The target is a winged helix-turn-helix transcriptional regulator from a Candidatus Competibacteraceae bacterium, and the binder is a nanobody; both are numbered sequentially along the chains shown.

Target sequence: MLIKSDYPSDKSGNAEYLLDRSNESLWCDGREIKLRPKLYILLDYMIKNPMRLLTLDELLNKVWPDAYVSPEIIKTYVHDLRKILHDDPDNPRFIVTVRRRGYTFIGRIAIKPAPVEGRPHTHDDPGFHF

Starting nanobody, the first baseline: QVQLQESGGGLVQAGGSLRLSCTASGRTFRIFAMGWFRQAPGKEREFVATVLWIVNIPDYADSVKGRFTISRDNAKNTVYLQMNSLKPEDTAVYYCAATTTGKYSSSSDYDYWGQGTQVTVSS

Modelled complex:
């Protein structure tokens, strides 16, 4: 039997995950998942560059700009991201593999808003000026 | 269930052009990739071109790169194959195909198939 499903880029307006740039972590259902530095850089770059081909060379240059590494490291990092996102490569909601070329980000991950710092307030008017 | 309807096949002289269309109809299914395969008499069905639907990224067989262009119209659920500089070896039945899984590399990855349209390129 065929099943009904929508891609994450469908009309849904509710973010399932939030990226916390201050803590380099991912939030889901009130839970925080700390990301290793290179994994955070990769995910942040994908979120900023959705819906287009991210070639292996582009990803290597962005995430490992000063290191000699095998392109195979990207597969390991994408595998780890998929585990964190519960993303099935055979039915992807976030990361699409573009055979022999690289990856495309198709998901929706919102940026967690920065906390608003409290403003010093020396006037005790009730509520009207906050 | 997805239904695929091809059109645009026919007879054309070598060096000529044809444009194939394929429209997906049916409810409730998300297309991951859609494109064309072809089969000449006595040969196995071979990949021609596909487009990853939501991201609009095409992929082509080496034998057609530079001559064929695949495109999609998301509003009409339609994929087009513009075939230019046609050669006699392009003669085949062209099948529209669609998959709803994240695999799109071989014919076995495609779950939905059209009836096929004949393309004949005469010298």
């Amino acid at each position: 039997m065929l099943i009904k499903s929508d891609y994450p880029s469908d009309k849904s307006g509710n973010a399932e995950y939030l990226l916390d740039r201050s803590n380099e972590s991912l939030w889901c259902d009130g839970r925080e998942i700390k990301l290793r530095p290179k994994l955070y850089i990769l995910l942040d770059y994908m979120i900023k560059n959705p819906m287009r081909l991210l070639t292996l060379d582009e990803l290597l240059n962005k995430v490992w700009p000063d290191a000699y590494v095998s392109p195979e490291i990207i597969k390991t990092y994408v595998h780890d991201l998929r585990k964190i996102l519960h993303d099935d490569p055979d039915n992807p909601r976030f990361i699409v593999t573009v055979r022999r070329r690289g990856y495309t980000f198709i998901g929706r991950i919102a940026i967690k808003p920065a906390p608003v710092e409290g403003r010093p307030h020396t006037h005790d008017d009730p509520g009207f000026h906050f | 269930q997805v239904q695929l309807q091809e059109s645009g096949g026919g007879l054309v002289q070598a060096g000529g052009s044809l444009r194939l269309s394929c429209t997906a109809s049916g409810r409730t299914f998300r297309i991951f990739a859609m494109g064309w395969f072809r089969q000449a008499p006595g040969k196995e069905r071979e990949f021609v071109a596909t487009v990853l639907w939501i991201v609009n990224i095409p992929d082509y067989a080496d034998s057609v790169k530079g001559r064929f262009t695949i495109s999609r119209d998301n509003a009409k659920n339609t994929v087009y194959l513009q075939m230019n500089s046609l050669k006699p070896e392009d003669t085949a039945v062209y099948y529209c195909a669609a998959t709803t899984t994240g695999k799109y590399s071989s014919s076995s990855d495609y779950d939905y198939w059209g009836q096929g349209t004949q393309v004949t390129v005469s010298s």

All structures and binding effects described here are the expectations of a structure prediction model, not measurements, and real binding may differ.

The first variant carried I54F and D59Q, both in CDR2, and was predicted to weaken binding sharply. In the baseline, Ile54 packed against the target's Met51, and Asp59 formed a salt bridge with the target's Arg99. The model could not settle on a placement for the variant, so its new contacts are unknown. Glutamine is uncharged and cannot replace a salt bridge, which may have contributed, though the larger Phe54 changed at the same time. The baseline stayed as it was.

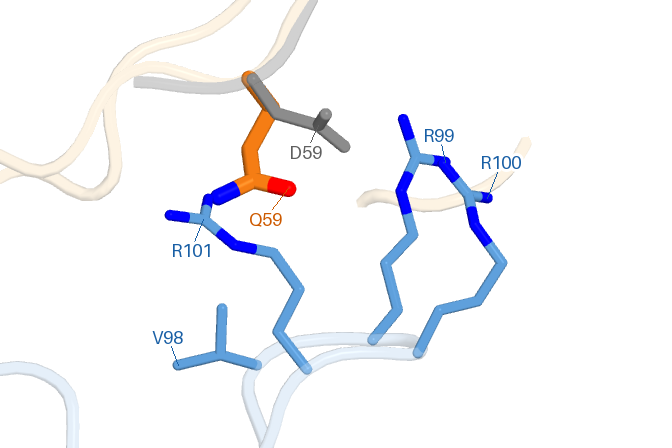
Close-up of D59Q, the variant laid onto the earlier design's pose, with target residues Val98, Arg99, Arg100 and Arg101; the old side chain is gray, the new one orange and the target blue. The close-ups each come from a single predicted structure, whose polar contacts are dashed; the text goes by what most predictions agree on, which may be fewer bonds.

The next variant combined F29L in CDR1, I54V in CDR2 and S105N in CDR3, and was expected to reduce affinity. Phe29 had no steady contact to lose, and Ser105 only grazed the target's Arg99. Ile54 did pack on Met51, and valine, being smaller, probably offered less surface there. With no dependable pose for the variant, that remains a guess, and the baseline was kept.

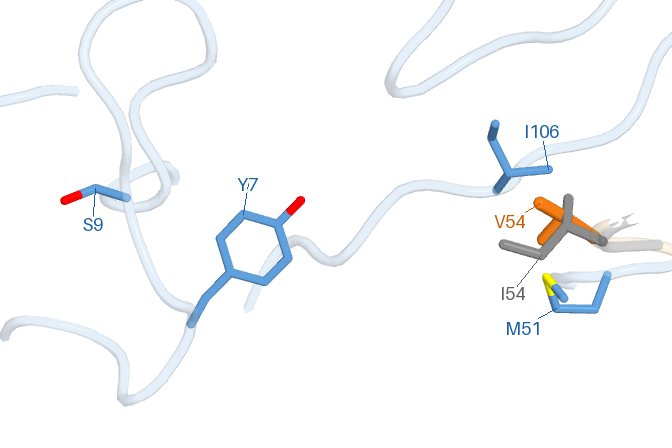
Close-up of I54V with target residues Tyr7, Ser9, Met51 and Ile106.

P58R, D59T and Y104R were then tried together, and this variant was predicted to weaken binding strongly. Before the edits, the backbone of Pro58 hydrogen-bonded to the target's Arg101, Asp59 bridged to Arg99, and Tyr104 in CDR3 packed on Arg99 while its side chain hydrogen-bonded to that residue's backbone. The edits added two positive charges and removed a negative one beside a run of target arginines, so repulsion is a likely cause. The variant was not carried forward.

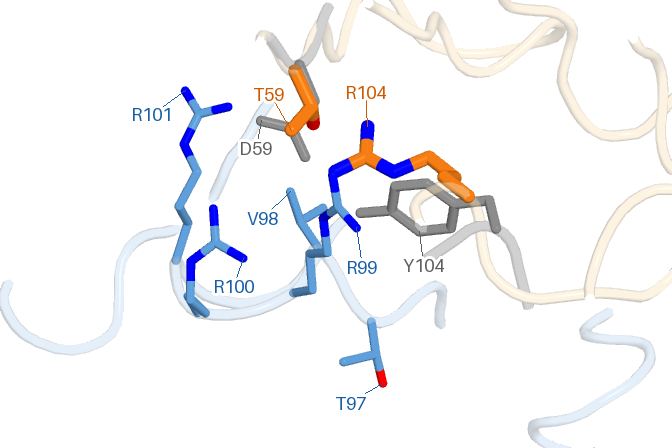
Close-up of Y104R and D59T, the variant laid onto the earlier design's pose, with target residues Thr97, Val98, Arg99, Arg100 and Arg101.

A variant with F29Y and Y104N was expected to reduce affinity. Phe29 still had no steady contact with the target, whereas Tyr104 both packed on and hydrogen-bonded to Arg99. Asparagine is polar but has no aromatic ring, so it probably could not supply the same packing. The pose was too uncertain to show what replaced it, and the baseline did not change.

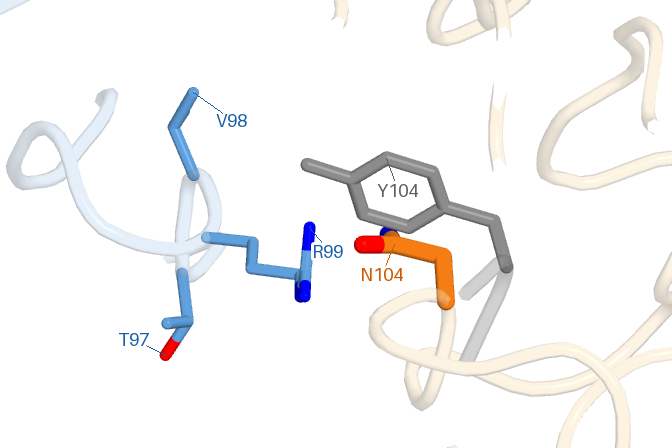
Close-up of Y104N with target residues Thr97, Val98 and Arg99.

F32L, L52Y and S105N came next, one edit in each CDR, and together they were predicted to weaken binding by a wide margin. Phe32 had packed on the target's Pro92 and Val96; Leu52 and Ser105 had made only marginal contact, with Val96 and Val98 and with Arg99 respectively. Leucine is greasy but not aromatic, and losing the ring next to Pro92 may have hurt. The three edits cannot be separated, and none was kept.

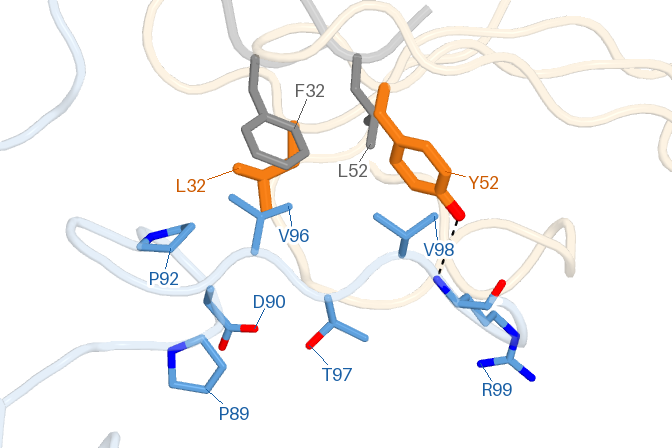
Close-up of L52Y and F32L with target residues Pro89, Asp90, Pro92, Val96, Thr97, Val98 and Arg99.

The variant with G102N and S105E, both in CDR3, was predicted to strengthen binding greatly and became the new baseline. Gly102 had offered only a backbone-to-backbone hydrogen bond with the target's Asp90. Asn102 kept it, packed on Asp90, Pro92 and Thr97, hydrogen-bonded through its side chain to the backbone of Thr97, and hydrogen-bonded through its own backbone to Arg99. Glu105 packed on Arg99 and formed a salt bridge with Arg100, where serine had hardly engaged. The pose shifted, and Asp59 lost its salt bridge with Arg99. A negative charge among arginines is a natural fit, but the two edits arrived together and must share the credit.

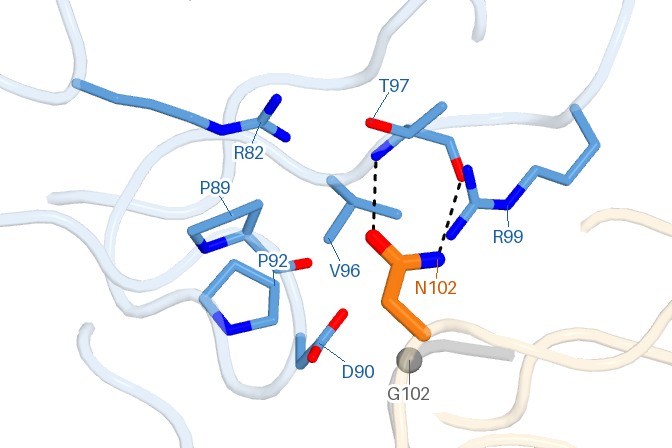
Close-up of G102N with target residues Arg82, Pro89, Asp90, Pro92, Val96, Thr97 and Arg99.

On this baseline, G26Y, V55Q and E105A were predicted to weaken binding severely. Gly26, at the edge of CDR1, had only brushed the target's Leu2. Val55 in CDR2 packed on Met51 and Thr104, and Glu105 held its contacts with Arg99 and Arg100. Alanine has no charge with which to keep that salt bridge, a plausible part of the loss, as is placing polar glutamine where valine had packed. No reliable pose emerged, and the baseline stood.

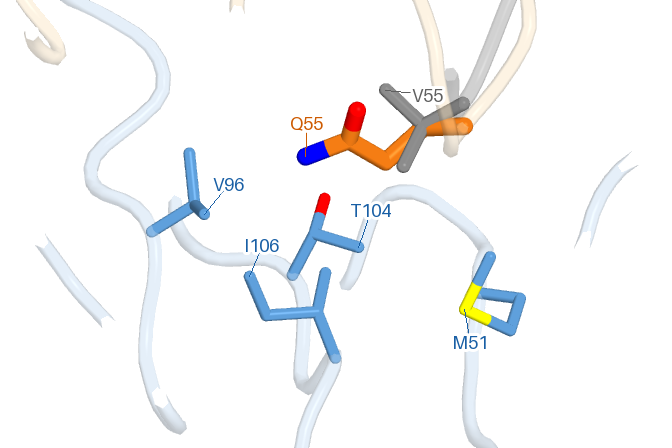
Close-up of V55Q with target residues Met51, Val96, Thr104 and Ile106.

F29S, I54R and N102G followed, and affinity was expected to drop steeply. This time the model did place the variant, in a shifted pose. Phe29 had shared a backbone-to-backbone hydrogen bond with the target's Lys4, and Ser29 had no steady contact. Ile54 had packed on Tyr7; Arg54 instead hydrogen-bonded to the backbone of Ile106. Gly102 kept only the backbone pairing with Asp90, losing the packing and the other hydrogen bonds made by Asn102. Glycine has no side chain to make them, and the new arginine contact apparently did not compensate. The edits were dropped.

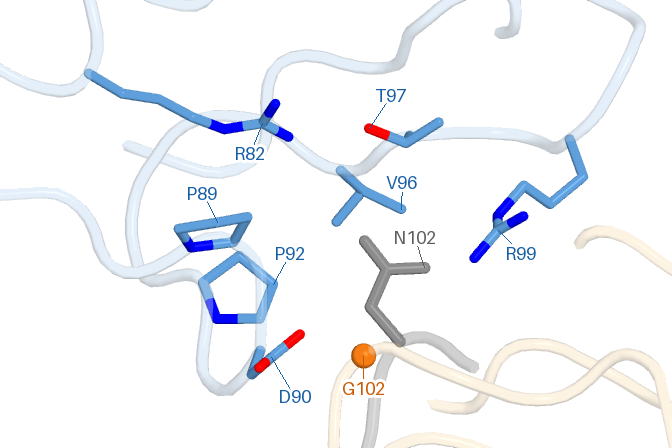
Close-up of N102G with target residues Arg82, Pro89, Asp90, Pro92, Val96, Thr97 and Arg99.

F29W, I31F and N102Q were tested together and predicted to weaken binding markedly. Phe29 had its backbone link to Lys4, Ile31 packed on the target's Ile3, and Asn102 made its full set of contacts around Asp90 and Thr97. Glutamine carries the same amide as asparagine on a longer side chain, so the extra length may not have suited this site. Two enlarged CDR1 residues confuse the picture, and the model found no trustworthy placement. The baseline remained.

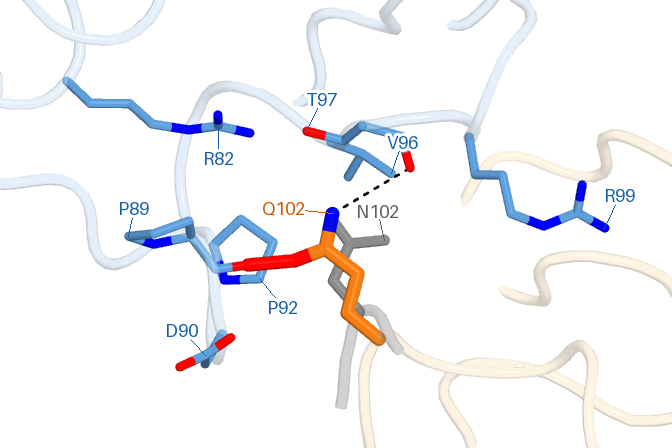
Close-up of N102Q with target residues Arg82, Pro89, Asp90, Pro92, Val96, Thr97 and Arg99.

The pair F32L and P58I was also expected to reduce affinity by a large amount. Phe32 still packed on Pro92 and Val96, and the backbone of Pro58 still hydrogen-bonded to Arg101. As before, leucine took away an aromatic ring, while isoleucine replaced a proline whose rigidity may help hold the loop. Either could be responsible, and neither was adopted.

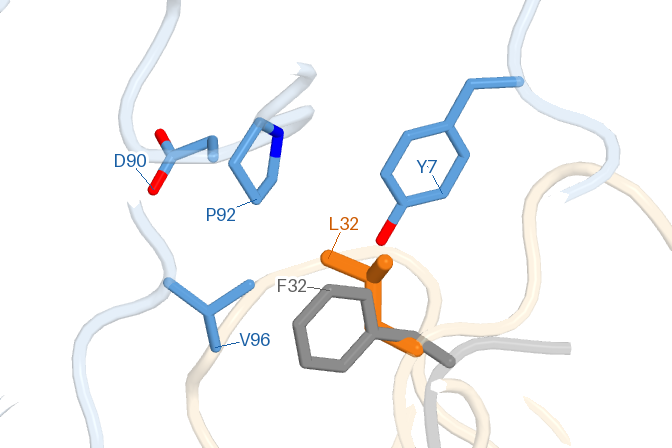
Close-up of F32L with target residues Tyr7, Asp90, Pro92 and Val96.

F32Y, I54K and N56G formed the next variant, which was predicted to strengthen binding and became the baseline. Tyr32 packed on Asp90 and Pro92, and its side chain hydrogen-bonded to the backbone of Thr97, something phenylalanine cannot do. Lys54 exchanged packing on Tyr7 for hydrogen bonds to Asn91 and to the backbone of Pro92. Residue 56 had no steady contact before or after. The pose shifted again: Val55 now packed on Val96, and Asn102 gave up its packing on Asp90 and Pro92 but gained a side-chain hydrogen bond to Arg99, while its backbone still hydrogen-bonded to Asp90. The added polar contacts probably helped, though no single edit can be credited.

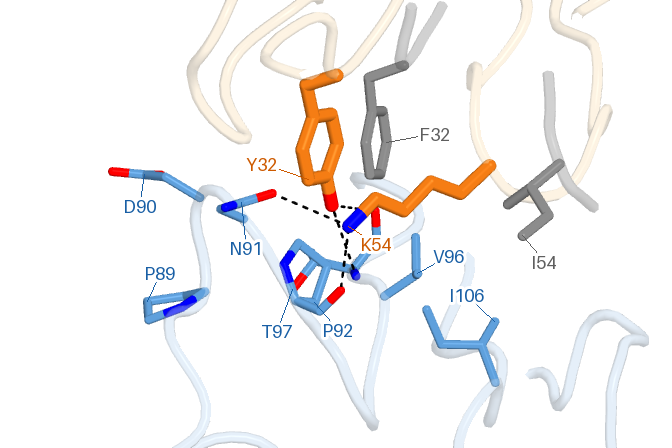
Close-up of F32Y and I54K with target residues Pro89, Asp90, Asn91, Pro92, Val96, Thr97 and Ile106.

D59G, Y104F and E105Q were then combined, and binding was predicted to weaken drastically. In the new pose, Asp59 and Glu105 each formed a salt bridge with Arg100, and Tyr104 packed on Val98 and Arg99 while hydrogen-bonding to the backbone of Arg99. The variant removed both negative charges and the tyrosine hydroxyl, so the arginines likely lost their best partners. It was set aside.

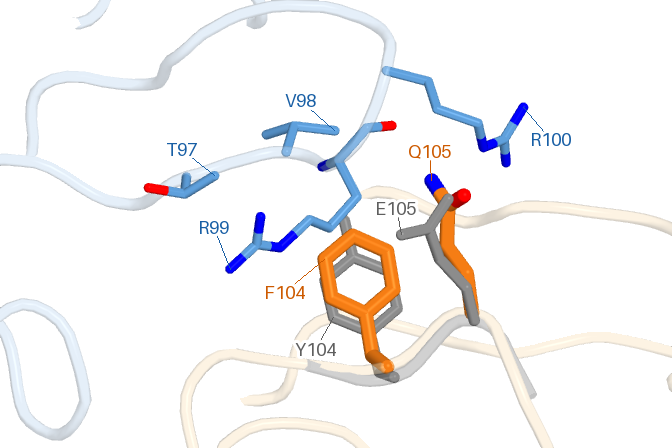
Close-up of E105Q and Y104F, the variant laid onto the earlier design's pose, with target residues Thr97, Val98, Arg99 and Arg100.

A variant with F29S, L52I and D111Q was expected to enhance affinity, and it was carried forward. Residue 29 only skimmed Asn91 with either side chain, and residue 111 in CDR3 had no steady contact either way. Ile52 packed on both Val96 and Val98, where Leu52 had reached only Val98. Elsewhere, Arg30 gained a salt bridge with the target's Asp88, and Glu105 gained one with Arg99. Isoleucine's shape may suit the two valines, but the contacts do not show which edit brought the new salt bridges.

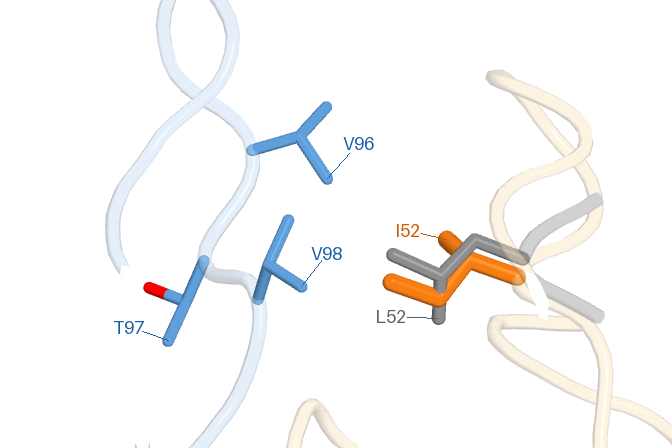
Close-up of L52I with target residues Val96, Thr97 and Val98.

I52T, T101N and Y104E were made on that baseline and predicted to weaken binding heavily. Ile52 had packed on the two valines, Thr101 on Asp90, and Tyr104 on Arg99. Threonine is more polar than isoleucine and so probably a poorer match for valines. Glutamate might have been expected to attract Arg99, yet any such gain did not rescue the variant. The baseline held.

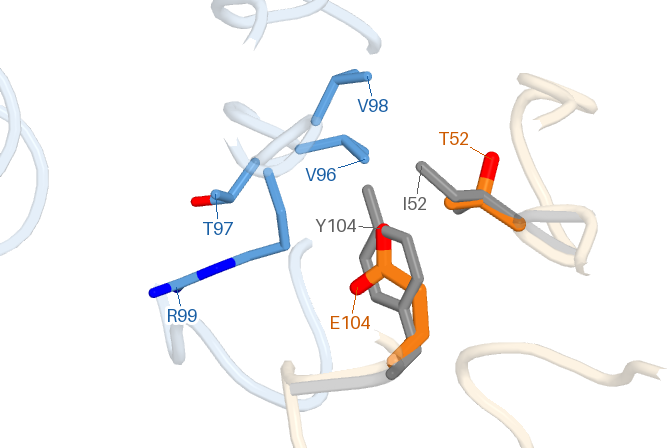
Close-up of I52T and Y104E, the variant laid onto the earlier design's pose, with target residues Val96, Thr97, Val98 and Arg99.

Y32I and I52M together were predicted to weaken binding considerably. Tyr32 had packed on Asp90 and Pro92 and hydrogen-bonded to the backbone of Thr97. Isoleucine has neither the ring nor the hydroxyl, which likely cost both interactions. Methionine stayed hydrophobic at position 52 but is more flexible, and its share of the loss is unclear. Neither edit was retained.

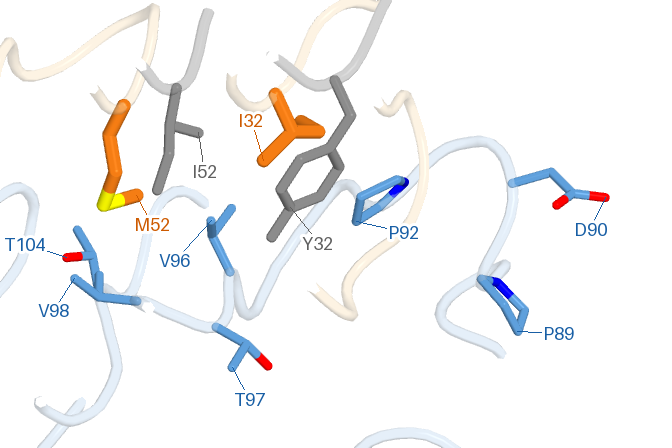
Close-up of Y32I and I52M with target residues Pro89, Asp90, Pro92, Val96, Thr97, Val98 and Thr104.

Y32W was paired with Y104K, and the variant was expected to reduce affinity greatly. Both tyrosines had combined packing with a side-chain hydrogen bond to the target's backbone, at Thr97 and Arg99 respectively. Tryptophan keeps an aromatic surface but is bulkier, while lysine puts a positive charge next to Arg99, the likelier source of trouble. The baseline was unchanged.

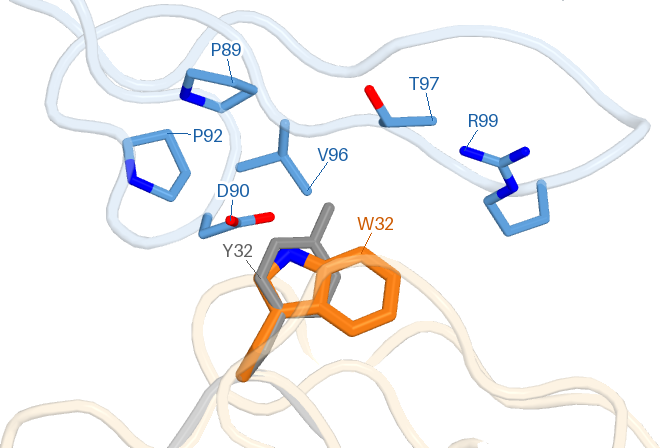
Close-up of Y32W, the variant laid onto the earlier design's pose, with target residues Pro89, Asp90, Pro92, Val96, Thr97 and Arg99.

Y104R and E105P, neighbors in CDR3, were predicted to weaken binding profoundly. Tyr104 had its two interactions with Arg99, and Glu105 packed on and bridged to both Arg99 and Arg100. Swapping a negative charge for none and adding a positive one probably set the loop against these arginines. The variant was rejected.

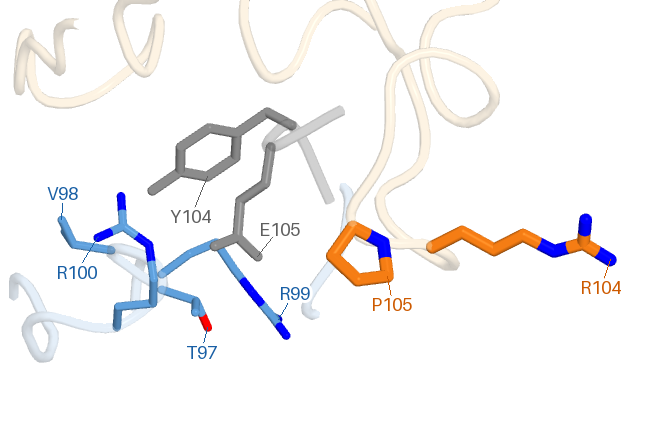
Close-up of Y104R and E105P, the variant laid onto the earlier design's pose, with target residues Thr97, Val98, Arg99 and Arg100.

R30K, I52V and Y104F were all conservative edits, and their variant was predicted to weaken binding substantially. Arg30 had bridged to Asp88 and packed on Asn91, Ile52 had packed on Val96 and Val98, and Tyr104 had held Arg99. Lysine keeps the charge and valine the greasiness, but phenylalanine cannot make tyrosine's side-chain hydrogen bond, which may explain part of the loss. The contacts alone do not account for its size.

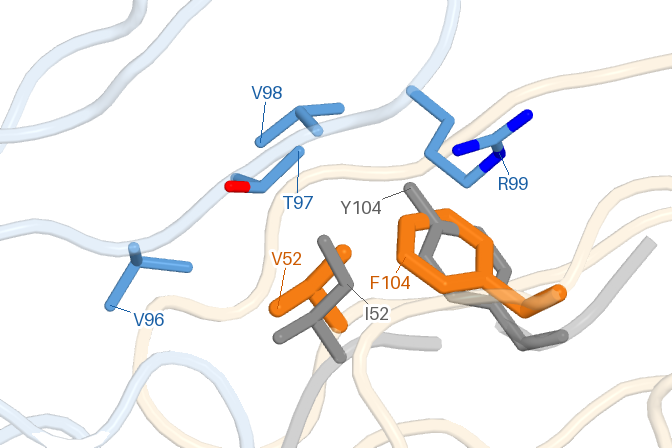
Close-up of Y104F and I52V with target residues Val96, Thr97, Val98 and Arg99.

The best design overall was therefore the baseline reached with F29S, L52I and D111Q, which also carried F32Y, I54K, N56G, G102N and S105E. It was predicted to bind far more strongly than the starting nanobody.

Final nanobody: QVQLQESGGGLVQAGGSLRLSCTASGRTSRIYAMGWFRQAPGKEREFVATVIWKVGIPDYADSVKGRFTISRDNAKNTVYLQMNSLKPEDTAVYYCAATTTNKYESSSDYQYWGQGTQVTVSS

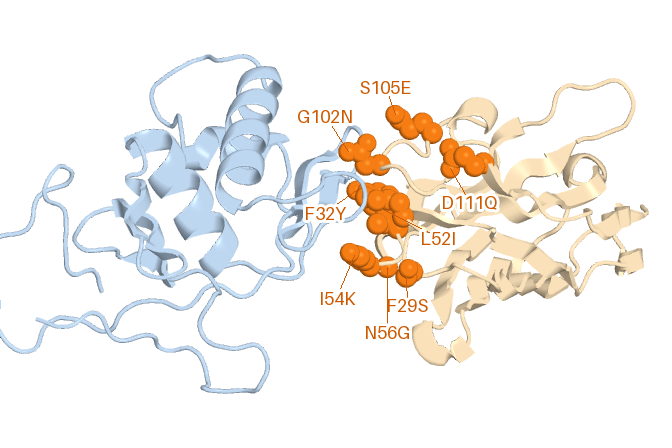
The whole final complex, with the target in pale blue, the binder in pale orange and the side chains that differ from the start as orange spheres.

The predictions favor a binder that answers this target's arginines with negative charge. Glu105 faces Arg99 and Arg100, and every variant that replaced it with alanine, glutamine or proline fared worse; Asp59 appears to play a similar part, since glutamine, threonine and glycine all came with losses. Between them, Tyr104 looks best left alone: arginine, lysine, asparagine, glutamate and even phenylalanine accompanied weaker predictions, which suggests that ring and hydroxyl both count. Position 32 seems to want a tyrosine, packing by Pro92 and hydrogen-bonding to Thr97, rather than leucine, isoleucine or tryptophan. Position 102 favors asparagine over glycine or the longer glutamine.

Facing Val96 and Val98, position 52 calls for a hydrophobic side chain, with isoleucine the best of those tried, and Val55 is probably worth keeping hydrophobic too. Lysine at 54 suits Asn91 and Pro92 in the final pose, while Arg30 pairs with Asp88. Pro58 contributes through its backbone and did poorly when replaced. The main things to avoid are extra positive charge near Arg99 and the loss of negative charge around it. Because every variant combined several edits, these are preferences seen in company, not effects proven one residue at a time.